# Editing a nanobody against a Sphingobium DUF6894 protein

The target is a DUF6894 domain-containing protein from an unclassified Sphingobium.

Target sequence: MARYYFHVRDRSGISLDPEGVLLPDFAAARDYAIAGARSLICEEISRGVLDLGGSIQIADEHGQTIFILSFDEAVSHPED

Starting nanobody, numbered sequentially rather than by an antibody scheme: QVQLVETGGGLVQAGGSLRLSCVASGGTSGIQIMGWFRQAPGKERDFVAGILTINDNTYYQDSVKGRFTISRDNAKNTVYLQMNSLKPEDTAVYYCKADVPRRSGGSYFYGVWGRGTLVTVSS

The two are predicted to dock like this:
């Protein structure tokens, strides 16, 4: 179990996560980031705007970026 | 705005049980994690238990494993904390938290907190 930070980059710049989220492991952190990216994309579509060039940077409690999820990856097609 | 209301706190003897409830209202469809934290007098707020809404995976602080169980009722947007084998060191204000990865007003919300419910465990 560790605290993960979810920083968001889009056309407006980067929005830092000041609080972080306690999650059981990285797999849970990645799933949470996927859900977050999809939620952000849905909000943009509701405003008539879409920018899949954004991303979520997952950082550890030491401030190191350990994964970058692009919005495009969050809505990627099924393999089949 | 998501709002959280905790209930179920009270006074209980050591070895006893309590069940806390947290009801979420407002824009609850974006909630991805619900959990419980606690704050004893003079201490920082500490994690107790969490549940991921996507798959109901649960996780616990080591000090409560085997004694506390987090669960939720999908139909009522409610999360519960069943606390068994209570000890005086479990005395704290218990807070519900919902994690919602979304943009609001040009910034991102990642967590919403309830007001808390007091649990007192007497020896």
């Amino acid at each position: 179990m560790a605290r993960y930070y979810f920083h968001v980059r889009d056309r407006s710049g980067i929005s830092l996560d000041p609080e972080g989220v306690l999650l059981p492991d990285f797999a849970a952190a990645r799933d949470y980031a996927i859900a977050g990216a999809r939620s952000l994309i849905c909000e943009e579509i509701s405003r008539g705007v879409l920018d899949l060039g954004g991303s979520i940077q997952i950082a550890d409690e030491h401030g190191q970026t350990i994964f970058i999820l692009s919005f495009d990856e969050a809505v990627s097609h099924p393999e089949d | 705005q998501v709002q959280l209301v905790e209930t179920g706190g009270g006074l209980v003897q050591a070895g006893g049980s309590l069940r806390l409830s947290c009801v979420a209202s407002g824009g609850t469809s974006g909630i991805q994690i619900m959990g419980w934290f606690r704050q004893a007098p003079g201490k920082e707020r500490d994690f107790v238990a969490g549940i991921l809404t996507i798959n109901d995976n649960t996780y616990y602080q080591d000090s409560v494993k085997g004694r506390f169980t987090i669960s939720r009722d999908n139909a009522k947007n409610t999360v519960y904390l069943q606390m068994n084998s209570l000890k005086p060191e479990d005395t704290a204000v218990y807070y519900c938290k919902a994690d919602v990865p979304r943009r609001s007003g040009g910034s991102y919300f990642y967590g919403v907190w309830g007001r808390g419910t007091l649990v007192t465990v007497s020896s």

All structures here are computed, so every effect on binding is a prediction rather than a measurement.

## Step 1: D99Y and Y108L

Both replacements fall in the binder's CDR3 loop. D99 rests against target V21 and Y32, while Y108 touches target V8, S15 and L40 and hydrogen bonds to D10.

The result is a large predicted loss, so the starting sequence remains the working design. The variant cannot be placed reliably on the target. Crowding at 99 or the missing ring and hydroxyl at 108 could be responsible.

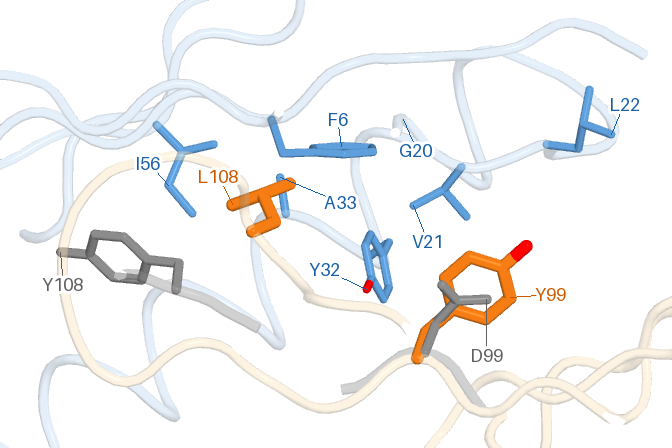
D99Y and Y108L overlaid on the earlier pose near target V21 and Y32, with old side chains gray, new ones orange and target residues blue. Here and below, any dashes link polar atoms that lie close in one sampled model; a bond that most other predictions lack is treated as absent in the text.

## Step 2: N57F and Y59M

In the binder's CDR2, N57 only grazes target P24. Y59 lies across target M1, L22, L23 and P24 and hydrogen bonds to the L22 backbone.

This pair is expected to hurt badly and is dropped. No dependable complex emerges. Methionine has neither tyrosine's ring nor its hydroxyl, a plausible cost, though the added bulk at 57 may also matter.

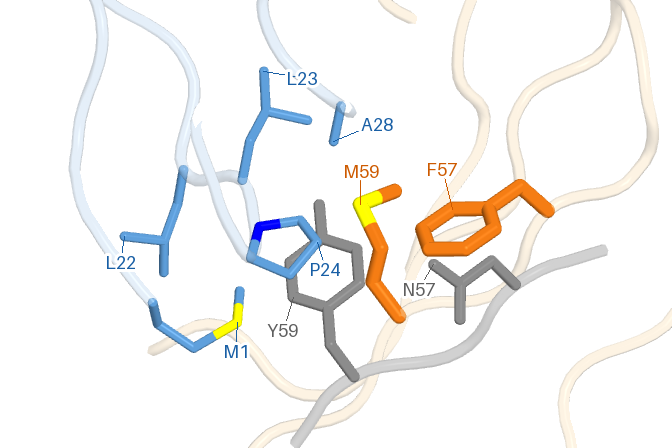
N57F and Y59M beside target M1, L22, L23 and P24.

## Step 3: Y59L and Y108L

Leucine replaces two binder tyrosines: Y59, which bonds to the target's L22 backbone, and Y108, which bonds to target D10.

The combination is predicted to be strongly deleterious and is set aside. With no trustworthy binding geometry, we can only infer that hydrophobicity alone is insufficient at one or both sites.

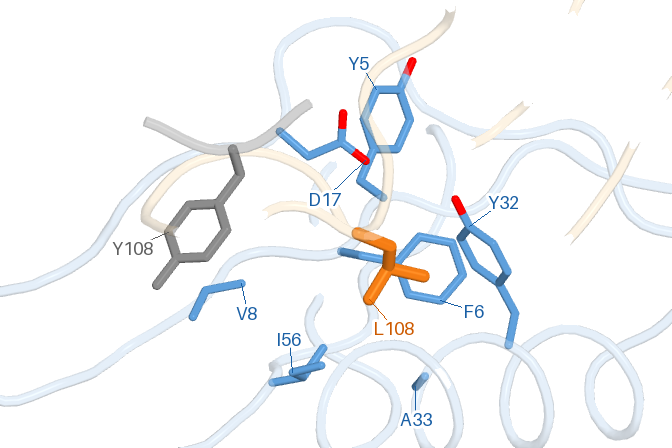
Y108L overlaid on the earlier pose, with target F6, V8 and D17.

## Step 4: G30F and P101I

Binder G30, in CDR1, has no consistent partner on the target. P101, in CDR3, sits against target Y32 and G36, and its backbone hydrogen bonds to S39.

The pair brings a predicted gain and enters the working design. I101 keeps proline's contacts and also reaches target F6, L40 and I56, while F30 meets S39. Nearby, the binder's V100 backbone bonds to target Y32, and binder Y110 touches target V8 and bonds to the S15 backbone. Isoleucine probably fills hydrophobic space between the target's helix and strands, although its share cannot be separated from that of F30.

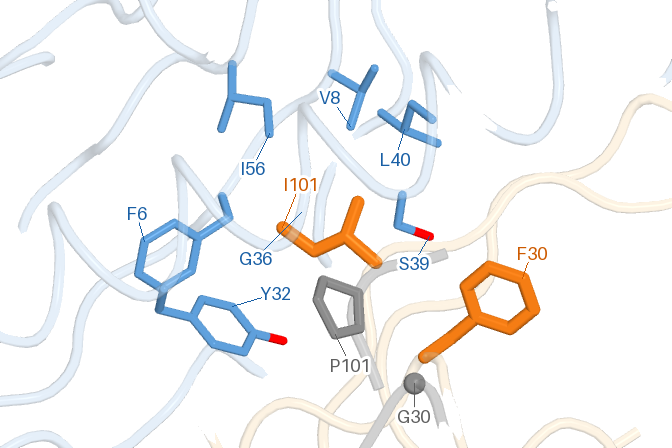
G30F and P101I with target F6, Y32, G36, S39, L40 and I56.

## Step 5: Y59H and Y108L

Histidine takes over from binder Y59, which covers target M1 and L22 through P24. Leucine replaces binder Y108 beside target V8, D10, S15 and L40.

These replacements are predicted to impair binding, and neither is kept. H59 retains the backbone hydrogen bond but no longer nestles against L22 and L23. L108 loses L40 and the bond to D10, and binder Y110 lets go of V8 and S15. Both smaller side chains seem to leave their patches poorly covered.

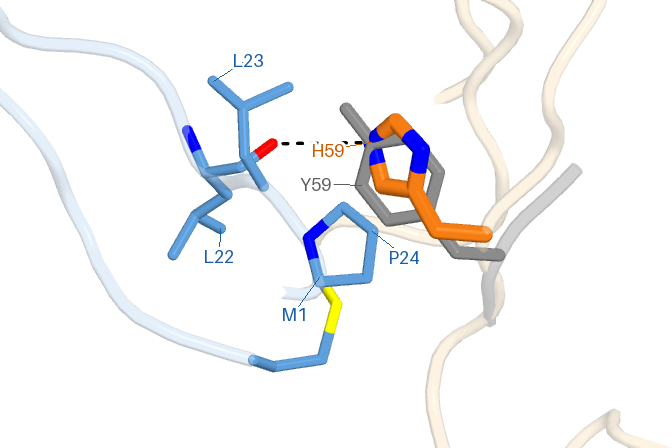
Y59H against target M1, L22, L23 and P24.

## Step 6: Y59V and R103N

Valine replaces binder Y59 at the patch around target L22. Asparagine replaces CDR3's R103, which forms a salt bridge with target D10 but also sits near the positively charged R47.

A large loss is predicted, and the working design stands. The model offers no reliable arrangement to inspect. Valine is probably too short to span the tyrosine's patch, but removing the salt bridge could also contribute.

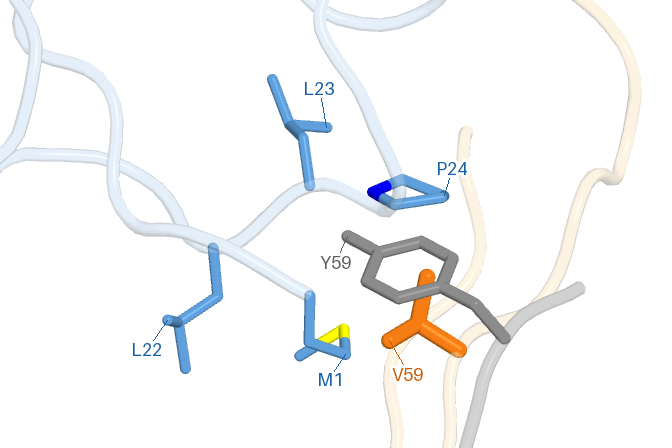
Y59V near target M1, L22, L23 and P24.

## Step 7: Y59D

This time binder Y59 changes alone, putting a short, acidic side chain where the ring meets target M1, L22, L23 and P24.

Aspartate is expected to hurt, so tyrosine stays. D59 touches only M1, and the hydrogen bond to the L22 backbone is gone. This largely nonpolar patch appears to need a broad side chain with enough reach to make that bond.

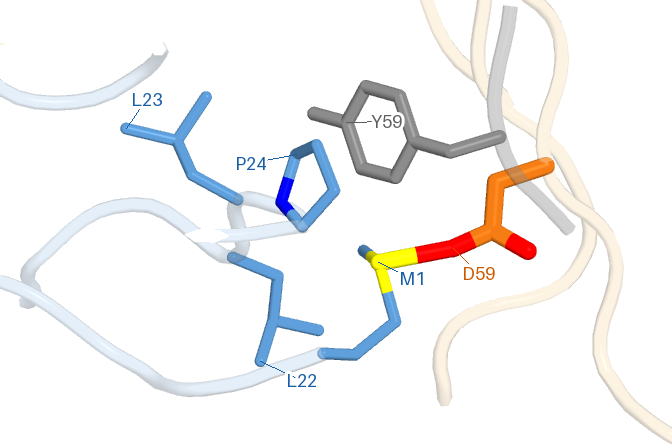
Y59D alongside target M1, L22, L23 and P24.

## Step 8: Q32L

The binder's Q32, in CDR1, leans on Y32 and A35 of the target helix. Leucine offers similar bulk without the polar amide.

The replacement is predicted to improve binding and is carried forward. L32 touches the same residues, so the likely advantage is chemical: a hydrocarbon side chain suits an aromatic ring and a methyl group. The gain comes even though binder F30 slips off target S39, and binder I101 and Y110 lose hydrogen bonds to S39 and S15, respectively.

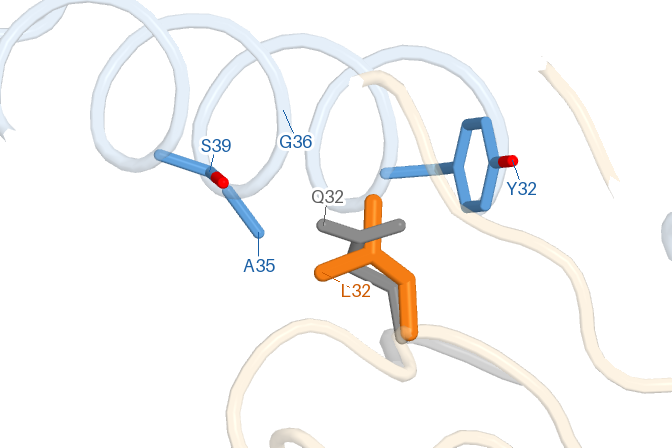
Binder Q32L facing target Y32, A35, G36 and S39.

## Step 9: Y108W

Binder Y108 contacts target V8, S15 and L40 and hydrogen bonds to D10. Tryptophan is also aromatic, but larger and without a hydroxyl.

The swap is predicted to be deleterious and is not adopted. W108 holds on to V8 and L40 but loses S15 and the D10 bond. Elsewhere, binder L32 and D99 lose contact with target A35 and Y32, respectively, and binder K97 approaches the like-charged target R3. An aromatic ring alone seems insufficient here.

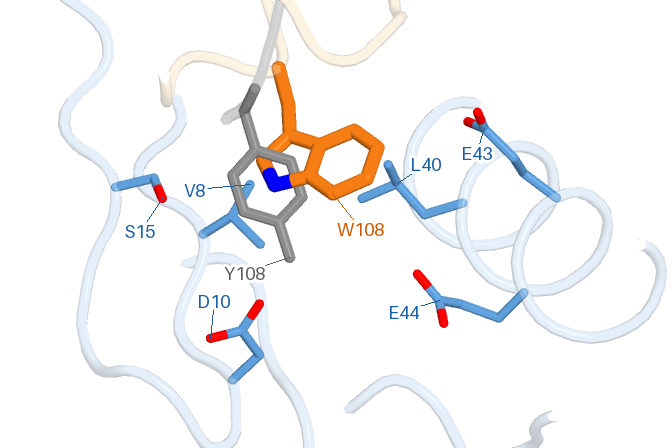
Y108W among target V8, D10, S15 and L40.

## Step 10: L32N and D99R

Asparagine replaces binder L32 against target Y32 and A35. Arginine reverses the charge of binder D99, next to target V21 and Y32.

Together they give a predicted loss, and both are discarded. Yet R99 adds a salt bridge to target D17 and hydrogen bonds to Y32 and the G20 backbone, while N32 keeps leucine's partners. The contacts do not explain the result. The cost of burying polar groups may outweigh the new bonds.

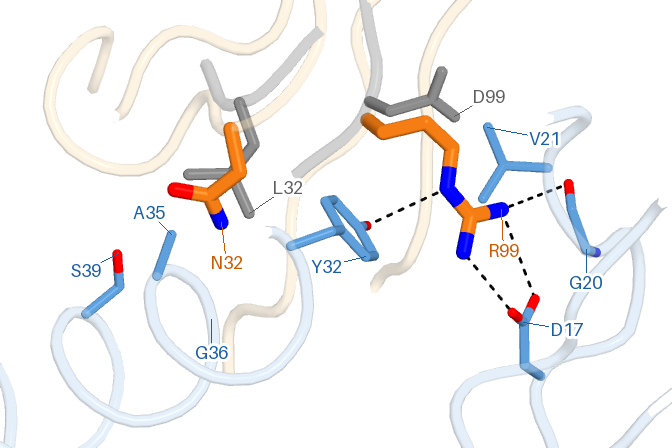
L32N and D99R with target D17, G20, V21, Y32 and A35.

## Step 11: Y59S and Y108K

Serine replaces binder Y59 at the target's L22 patch, and lysine replaces binder Y108 among target V8, D10, S15 and L40.

The pair is predicted to impair binding severely and goes no further. S59 reaches only target P24. K108 merely skims V8, S15 and L16, with no salt bridge to D10. New contacts elsewhere, including a salt bridge from binder R103 to target E43, apparently cannot make up for the two rings.

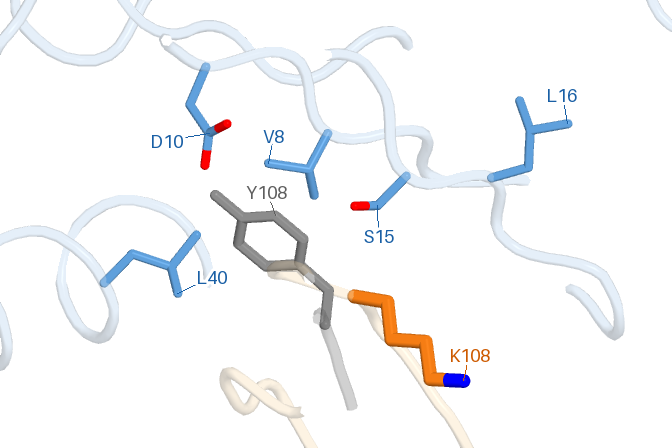
Y108K near target V8, D10, S15, L16 and L40.

## Step 12: L32N and I33A

These binder residues are neighbors in CDR1. L32 touches target Y32 and A35, and I33 spans target L23 and Y32.

Changing both is expected to hurt, leaving the working design as it is. N32 keeps the same partners, but A33 falls short of L23, and binder Y59 loses both its packing and its hydrogen bond with target L22. Less hydrophobic coverage is a reasonable explanation, with possible knock-on effects in CDR2.

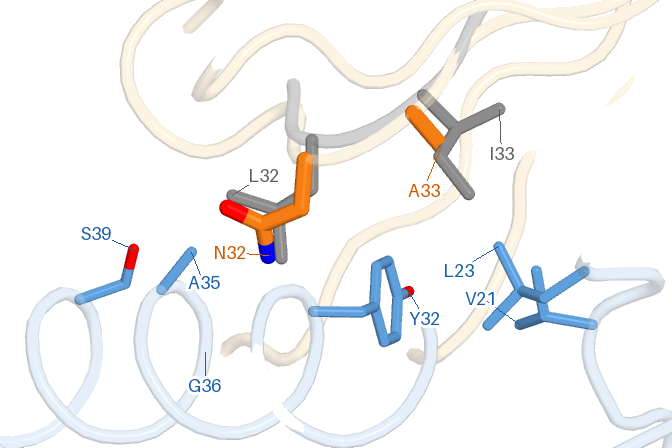
L32N and I33A beside target L23, Y32 and A35.

## Step 13: R103T

Binder R103 forms a salt bridge with target D10. Threonine shortens the side chain and removes its charge.

The replacement is predicted to be neutral, and arginine is retained. T103 gives up the bridge and touches target E43, while binder S107 bonds to the target's L16 backbone and binder F109 meets target G36. Either the bridge contributes little or these new contacts offset its loss.

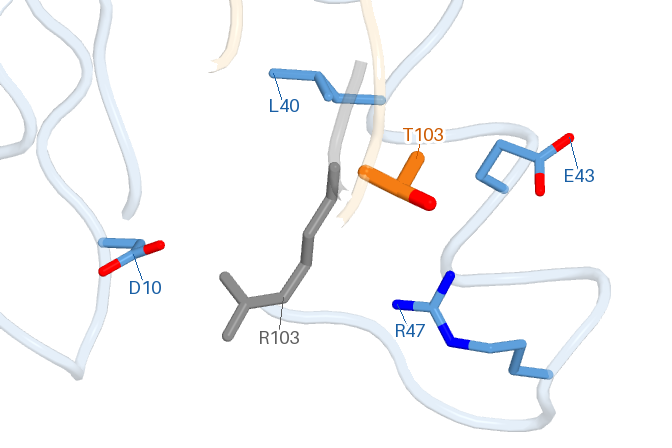
R103T with target D10, L40, E43 and R47.

## Step 14: F30G and L32D

Binder F30, currently against target E43, returns to glycine. Binder L32, on target Y32 and A35, becomes aspartate.

The outcome is a predicted loss, so F30 and L32 stay. G30 makes only glancing contact with target S39, and D32 still sits by Y32 and A35. A charge is probably unwelcome on that nonpolar surface, though removing the phenylalanine may add to the cost.

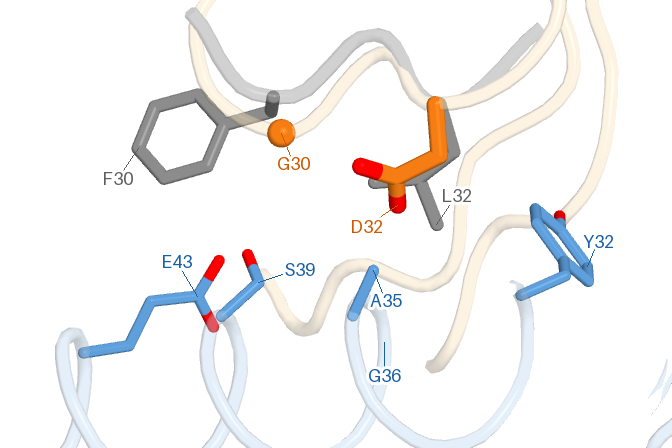
F30G and L32D along target Y32, A35, S39 and E43.

## Step 15: D99N and F109Y

In CDR3, binder D99 touches target V21 and Y32, while F109 has no lasting contact with the target. The replacements remove a charge from the first and add a hydroxyl to the second.

They are predicted to be beneficial, and both join the working design. N99 touches only Y32, and Y109 still has no regular partner. The new contacts come from binder R102, which hydrogen bonds to target S39 and lies against E43. Neutralizing 99 may ease its burial, or either replacement may settle the loop; the pair does not reveal which.

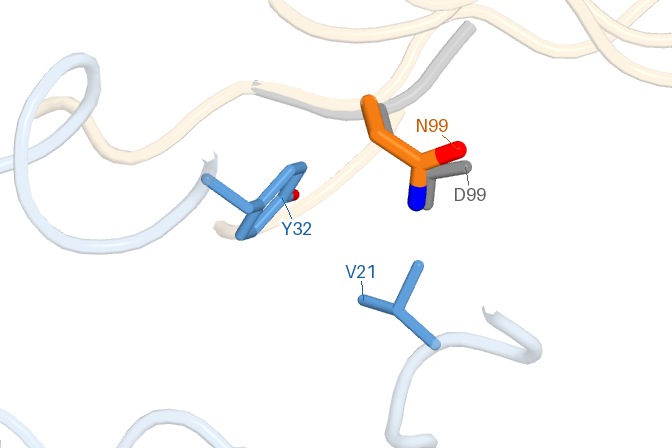
D99N next to target V21 and Y32.

## Step 16: R102Y and Y108N

Binder R102 bonds to the side chain and backbone of target S39 and forms a salt bridge with E43. Binder Y108 fits against target V8, D10, S15 and L40 and bonds to D10.

Replacing them is predicted to impair binding, and the variant is dropped. Y102 only brushes S39, L40 and E43, and N108 is left with a hydrogen bond to S15. Lost charge pairing and lost ring packing are both plausible causes.

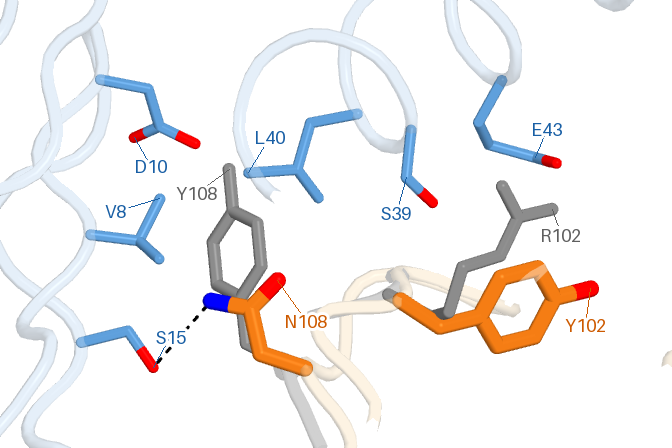
R102Y and Y108N with target D10, S15, S39, L40 and E43.

## Step 17: N99G and Y108G

Glycine removes the side chains of binder N99, which touches target Y32, and binder Y108, which fills the site around target V8 and D10.

The predicted loss is large, and neither replacement survives. No credible bound structure is found. Beyond the missing contacts, two glycines may make CDR3 too flexible to hold its shape.

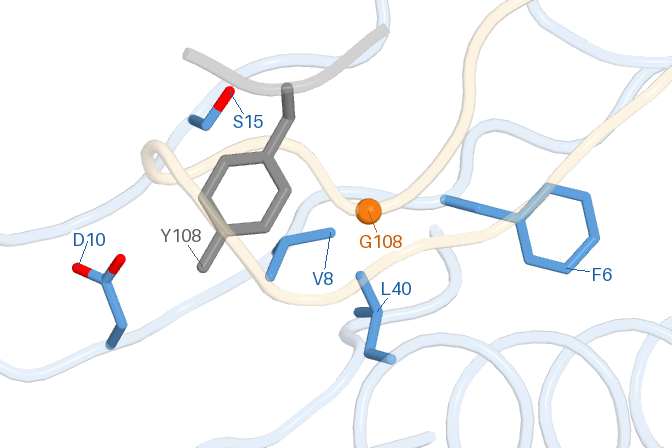
Y108G overlaid on the earlier pose near target V8, D10, S15 and L40.

## Step 18: Y59W

Tryptophan enlarges the ring at binder position 59, where tyrosine covers target M1, L22, L23 and P24 and bonds to the L22 backbone.

Predicted binding is about unchanged, and the working design keeps tyrosine. W59 preserves the hydrogen bond and the packing with M1, L23 and P24. Binder L52 picks up target Y32, while binder I33 loses L23 and Y110 loses a bond to target S15. A large aromatic side chain that can donate a hydrogen bond seems to satisfy this site.

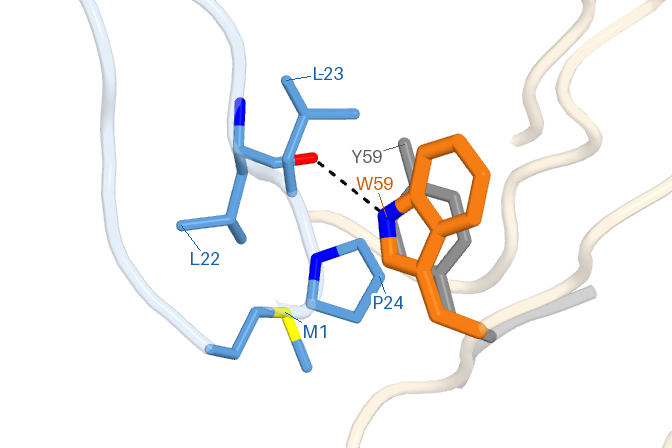
Y59W against target M1, L22, L23 and P24.

## Step 19: Y108S

Serine keeps a hydroxyl at binder position 108 but removes the ring that lies among target V8, D10, S15 and L40.

This is expected to hurt, and Y108 remains. S108 bonds to S15 instead of D10 and loses the packing. Binder R102 also loses its bonds to target S39, although binder I54 and N55 gain contacts with target A35 and D31. The ring probably both fills the site and carries the hydroxyl out to D10.

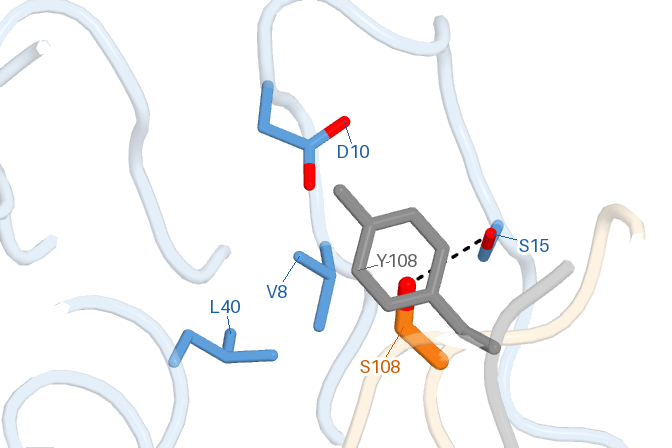
Y108S among target V8, D10, S15 and L40.

## The final design: G30F, Q32L, D99N, P101I and F109Y

The best design combines steps 4, 8 and 15. It shows a large predicted gain over the start, and its interface is modeled with confidence.

Final sequence: QVQLVETGGGLVQAGGSLRLSCVASGGTSFILIMGWFRQAPGKERDFVAGILTINDNTYYQDSVKGRFTISRDNAKNTVYLQMNSLKPEDTAVYYCKANVIRRSGGSYYYGVWGRGTLVTVSS

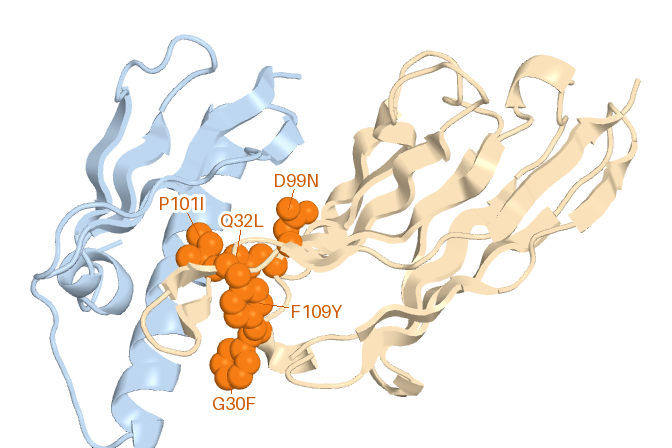
The final complex, with the target pale blue, the binder pale orange and side chains that differ from the start as orange spheres.

## What this target wants from a binder

The predictions favor two aromatic anchors. At binder position 59, tyrosine or tryptophan covers the patch around target M1, L23 and P24 and bonds to the L22 backbone. Position 108 appears stricter: tyrosine touches target V8 and L40 while bonding to D10, and neither tryptophan nor serine substitutes for it.

Along the target helix, the models favor hydrophobic side chains. The clearest case is binder L32 against target Y32 and A35. Binder I101, reaching target L40, is supported together with F30, and I33 maintains contact with target L23. Neutral N99 is favored as a pair with Y109, in a loop where binder R102 engages target S39 and E43, whereas position 103 tolerates threonine. Binder F47 against target M1 and L22, and the salt bridge from binder K97 to target E19, appear in both the starting and final designs but are untested.

The predictions argue against shrinking either anchor and, from paired replacements, against short polar or acidic residues at binder position 32. They also caution against judging a design by added bonds: the variant with R99 gains several and is still expected to bind less well.